The target is a Rieske domain-containing protein from Brevibacillus: MEGQFRMEHLVCERSRLVERKPVFVNVEGMDVGVVLIKDQVHAVENSCPHAEGPVCLGDVSNRVRMKLDENKLNRGEYASPDEVNIVCPWHGLEFDIASGVCTADSRFKLHKLAAIERDGKIYISL

The starting design is a 65-residue minibinder: SIYYYIEQFKKLFSDDNAEIRNAAFKYIPSVAKMFGISEKELLKLMKEEWKDDIPAFMKKFLANQ

The site spans the target's Pro89, Trp90 and His91 loop, its nonpolar Pro22, Phe24, Pro54 and Leu57, and its polar Asp31 and Asn46. Binder helix 1 lies mainly against the loop, while helix 2 covers the rest and also reaches Trp90. All structures and binding effects described here are computed, not measured.

## Mutant 1

p.Ala23Lys/p.Lys51Gly is predicted to stabilize the complex. On binder helix 2, Lys23 keeps alanine's contacts with target Phe24 and Leu57 and adds a salt bridge to Asp31. Binder Tyr27 trades hydrogen bonds to target Asp31 and Asn46 for contact with Trp90. Binder loop position 51 makes no lasting contact, so the salt bridge is the likelier, though unproven, cause. Both mutations are carried forward.

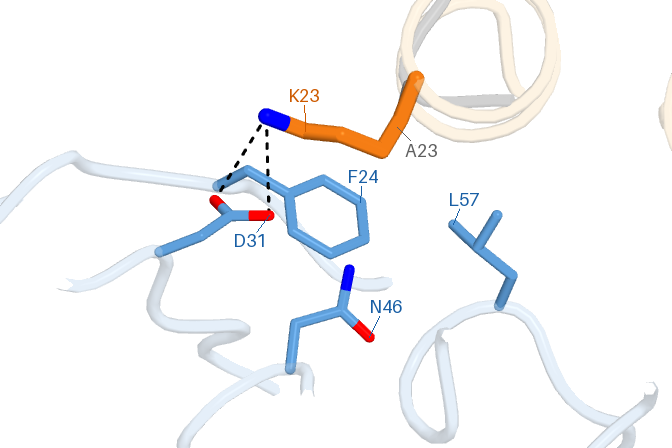
p.Ala23Lys, with the old side chain gray, the new one orange, and target Phe24, Asp31, Asn46 and Leu57 blue. In every panel, a dashed line is a polar contact in that particular model; the description keeps to bonds found in a majority of the models.

## Mutant 2

With p.Phe9Tyr, computed binding drops sharply. The helix 1 ring still rests on target Trp90 and gains a hydrogen bond to it, but binder Tyr4 and Asn17 lose theirs to the target backbone. Accommodating the hydroxyl may shift the binder.

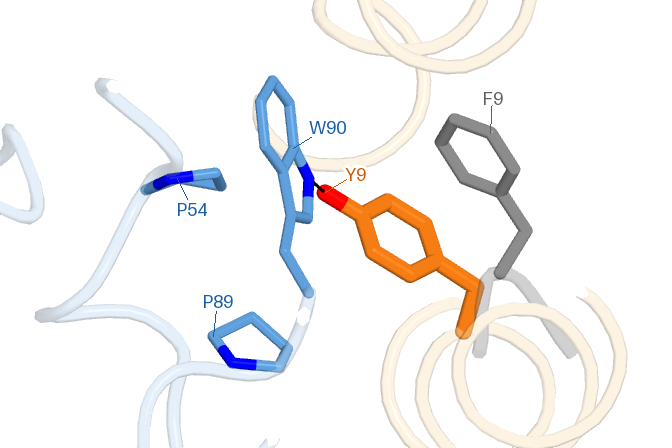
p.Phe9Tyr beside target Pro54, Pro89 and Trp90.

## Mutant 3

p.Tyr5Pro/p.Lys23Gln is disfavored by the calculation. Binder Pro5 keeps contact with target Trp90 but lacks tyrosine's hydrogen bond to His91. Binder Gln23 replaces the salt bridge to target Asp31 with a hydrogen bond. This mutant alone cannot separate the two effects.

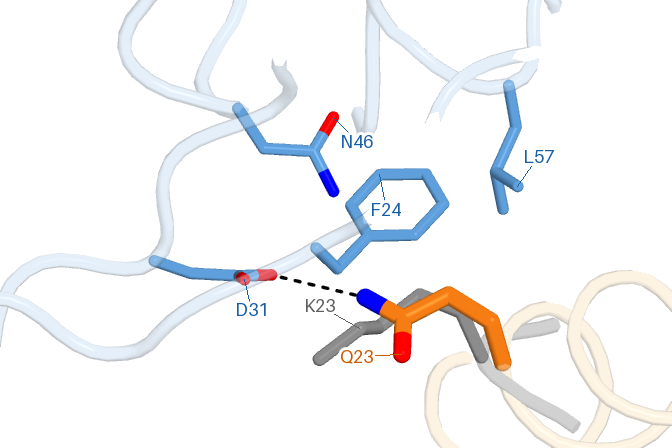
p.Lys23Gln beside target Phe24, Asp31 and Leu57.

## Mutant 4

p.Val31Leu makes the modelled interaction much weaker. Valine on helix 2 touches target Trp90, whereas leucine finds no stable contact, and binder Tyr4 loses its hydrogen bond to the target Pro89 backbone. The longer side chain apparently fits this arrangement poorly.

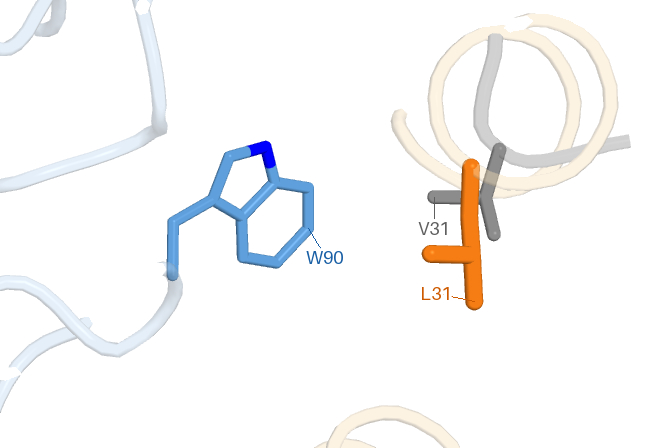
p.Val31Leu beside target Trp90.

## Mutant 5

p.Phe9Leu/p.Glu19Gln is predicted to diminish binding greatly. Beforehand, binder Phe9 meets target Trp90, and binder Glu19 lies against target Val23 and Phe24, hydrogen-bonding to the latter's backbone. The mutant cannot be placed reliably, so its contacts offer no explanation.

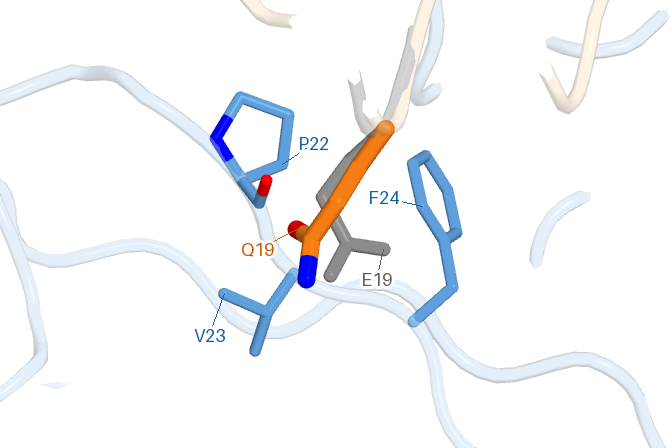
p.Glu19Gln overlaid on the earlier pose, near target Pro22, Val23 and Phe24.

## Mutant 6

Computed binding goes down with p.Tyr5His/p.Lys23Ala. Binder His5 touches target Trp90 without bonding to His91, and alanine forfeits the salt bridge to target Asp31. Binder Tyr27 leaves target Trp90 and regains hydrogen bonds to Asp31 and Asn46, apparently without compensating.

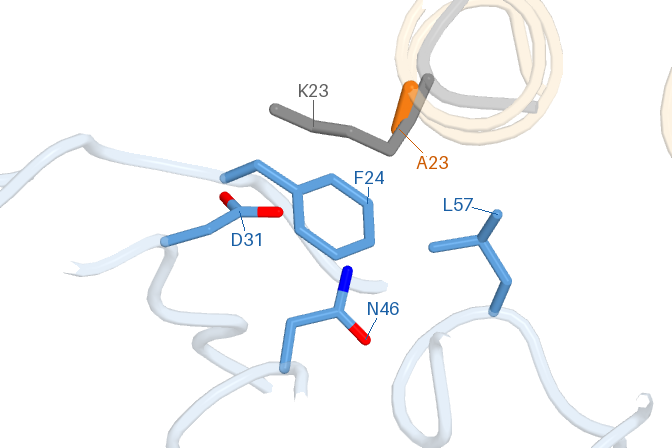
p.Lys23Ala beside target Phe24, Asp31, Asn46 and Leu57.

## Mutant 7

The calculation strongly disfavors p.Phe9Ile/p.Ile20Val. The pair removes an aromatic ring from target Trp90 and shortens a side chain touching target Pro22 and Leu57. Poorer nonpolar packing is plausible, but no dependable pose emerges to show it.

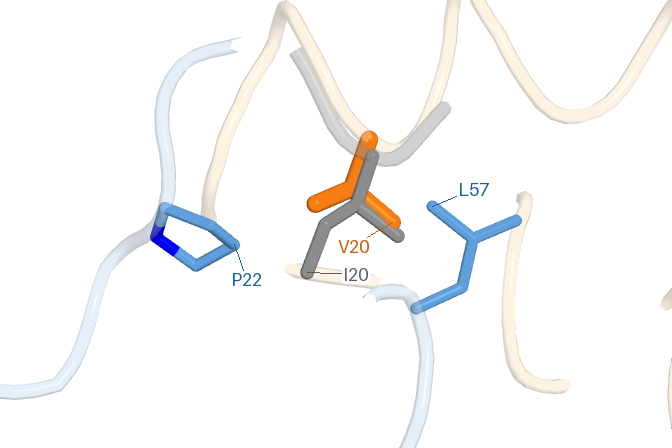
p.Ile20Val overlaid on the earlier pose, near target Pro22 and Leu57.

## Mutant 8

p.Tyr27Leu is predicted to destabilize the complex severely. The helix 2 tyrosine spans target Pro54 and Trp90, which the shorter, nonplanar leucine may be unable to do. The mutant's placement is too uncertain to confirm this.

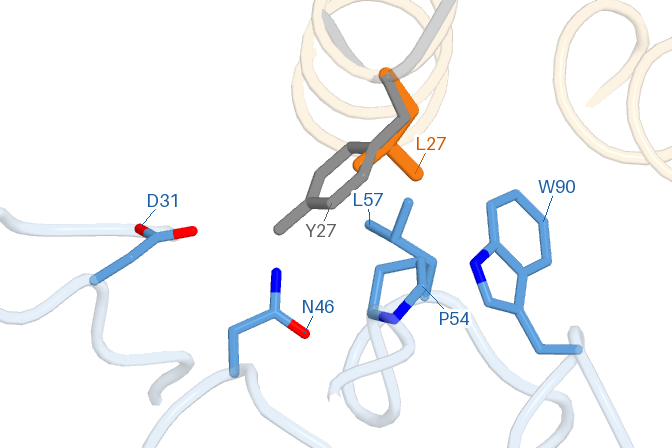
p.Tyr27Leu overlaid on the earlier pose, near target Pro54, Leu57 and Trp90.

## Mutant 9

With p.Tyr5Pro alone, the modelled interaction gets stronger. Proline stays on target Trp90 and gives up the hydrogen bond to His91. Binder Tyr4 exchanges its hydrogen bonds to the target backbone for packing against Pro89, His91 and Gly92. Proline, often tolerated near a helix start, may let its neighbor settle onto the loop. The result also implicates p.Lys23Gln in mutant 3's decline. Binder Pro5 is carried forward.

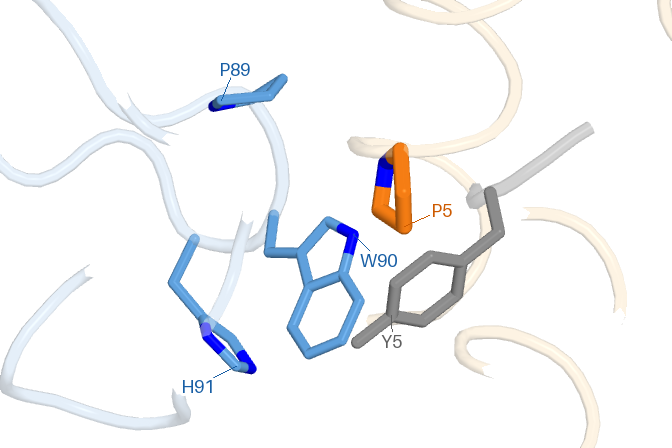
p.Tyr5Pro beside target Pro89, Trp90 and His91.

## Mutant 10

Computed binding falls steeply with p.Tyr4Met. Tyrosine covers target Pro89 through Gly92, whereas methionine reaches only Trp90. A flexible chain seems a poor substitute for the broad ring, despite new contacts elsewhere.

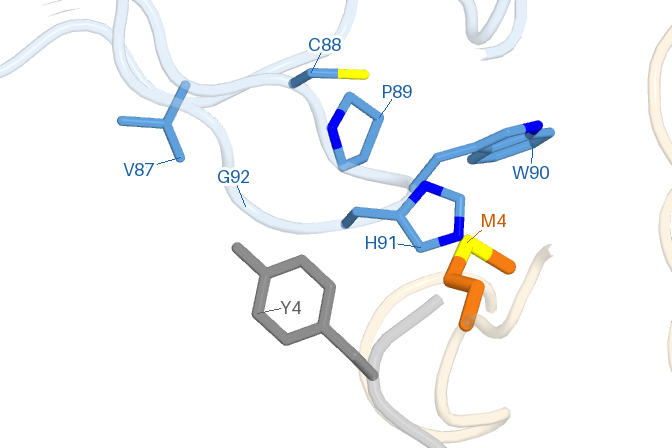
p.Tyr4Met beside target Val87 through Gly92.

## Mutant 11

p.Val31Leu, now made alongside binder Pro5, is predicted to boost binding. Both side chains touch target Trp90, and leucine may fill the space more fully. Since the same mutation is strongly disfavored in mutant 4, proline probably alters the fit around that ring. Leu31 joins the best design so far.

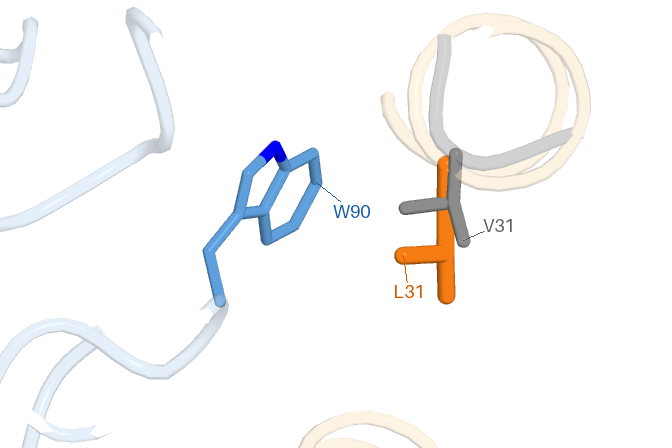
p.Val31Leu next to target Trp90.

## Mutant 12

p.Pro5Met/p.Glu19Val greatly weakens the modelled interaction. Methionine adds contact with target His91, and valine with target Phe24. However, binder Tyr4 leaves target Pro89 and Gly92, and binder Lys11 loses its salt bridge to target Asp59. These losses may outweigh the added packing.

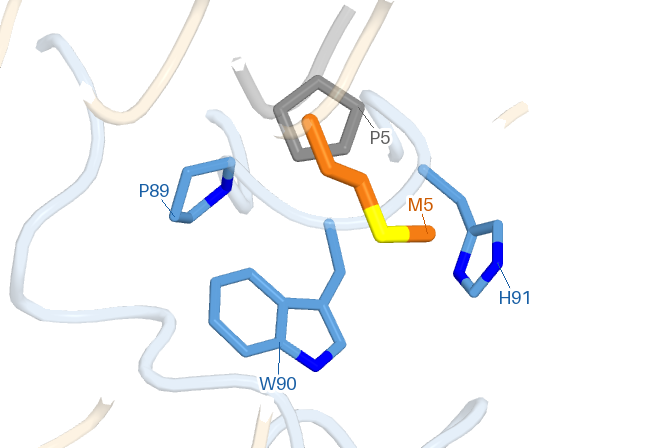
p.Pro5Met beside target Pro89, Trp90 and His91.

## Mutant 13

p.Gln8Asn/p.Leu31Val is heavily disfavored by the calculation. Glutamine on helix 1 rests against target Pro89, which the shorter asparagine only grazes, and binder Tyr4 loses most of its loop contacts. Valine still meets target Trp90 but undoes a favored mutation, so both changes may contribute.

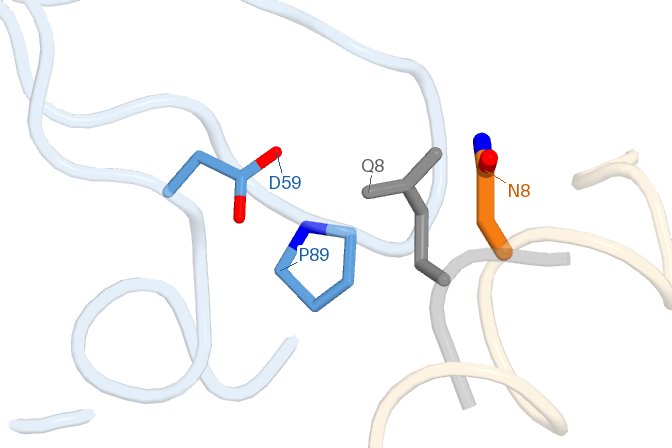
p.Gln8Asn beside target Asp59 and Pro89.

## Mutant 14

p.Lys23Asn/p.Ile28Ala is predicted to diminish binding markedly. Asparagine hydrogen-bonds to target Asp31 and Asn46 but lacks the charge for lysine's salt bridge. Binder position 28 has no persistent target contact, though trimming it could disturb helix 2, whose Met34 leaves target His91.

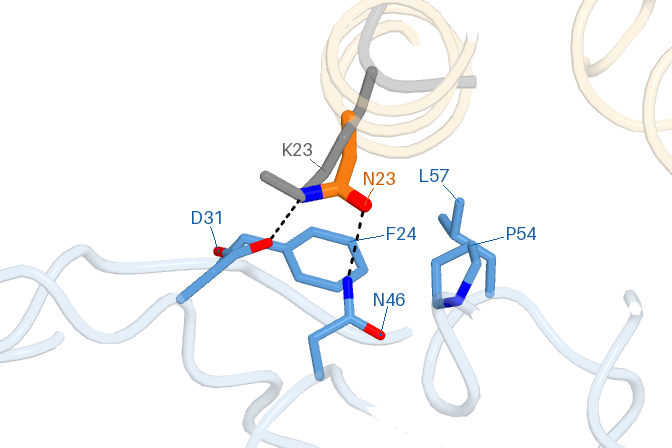
p.Lys23Asn beside target Phe24, Asp31, Asn46 and Leu57.

## Mutant 15

Computed binding goes far down with p.Ile20Met/p.Leu31Val. Methionine keeps isoleucine's contact with target Leu57 and adds Pro22, while valine stays on target Trp90. The contacts do not explain the drop, although giving up binder Leu31 probably contributes.

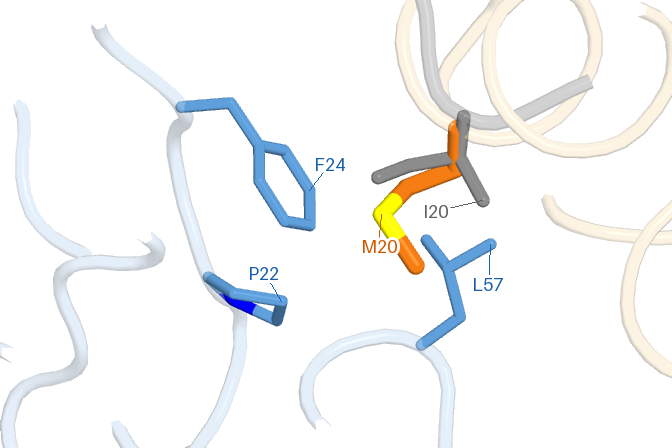
p.Ile20Met beside target Pro22, Phe24 and Leu57.

## Mutant 16

p.Tyr4Val is predicted to destabilize the complex substantially. Where tyrosine lies across target Pro89 through Gly92, valine merely brushes Pro89 and Trp90. As with methionine, the missing ring is the likely cause.

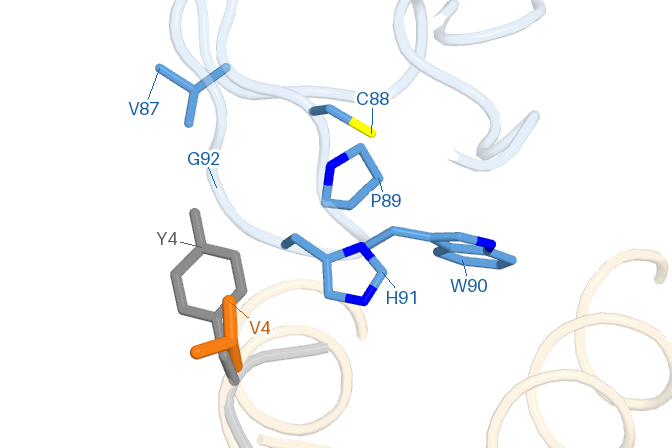
p.Tyr4Val beside target Val87 through Gly92.

## Final design

The best design overall carries p.Tyr5Pro/p.Ala23Lys/p.Val31Leu/p.Lys51Gly: SIYYPIEQFKKLFSDDNAEIRNKAFKYIPSLAKMFGISEKELLKLMKEEWGDDIPAFMKKFLANQ

Its interface is modelled with confidence, and its predicted binding is far better than the starting design's.

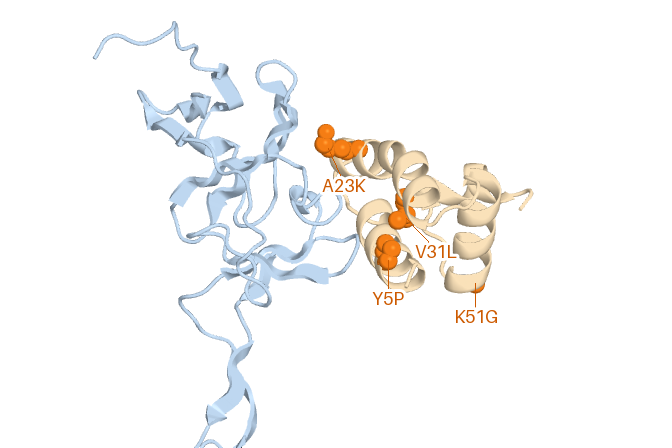
The final complex, with the target pale blue, the binder pale orange and side chains differing from the start as orange spheres.

The predictions favor a binder that encloses the target's Trp90 loop, with a broad aromatic ring at binder position 4, proline at 5, glutamine's reach at 8 and, once the proline is present, leucine at 31. Binder Ser30 and Met34 complete this patch. They also favor retaining binder Phe9, along with binder Leu12, Ile20 and Tyr27 around target Leu57, though Leu12 is never varied and Ile20 never alone. A positive charge at binder position 23 suits target Asp31, and binder Lys11 similarly pairs with target Asp59.

The calculations argue against removing the binder's rings at 4 or 27, adding a hydroxyl at 9, or neutralizing 23. An extra contact is no assurance of better predicted binding, especially when it displaces others.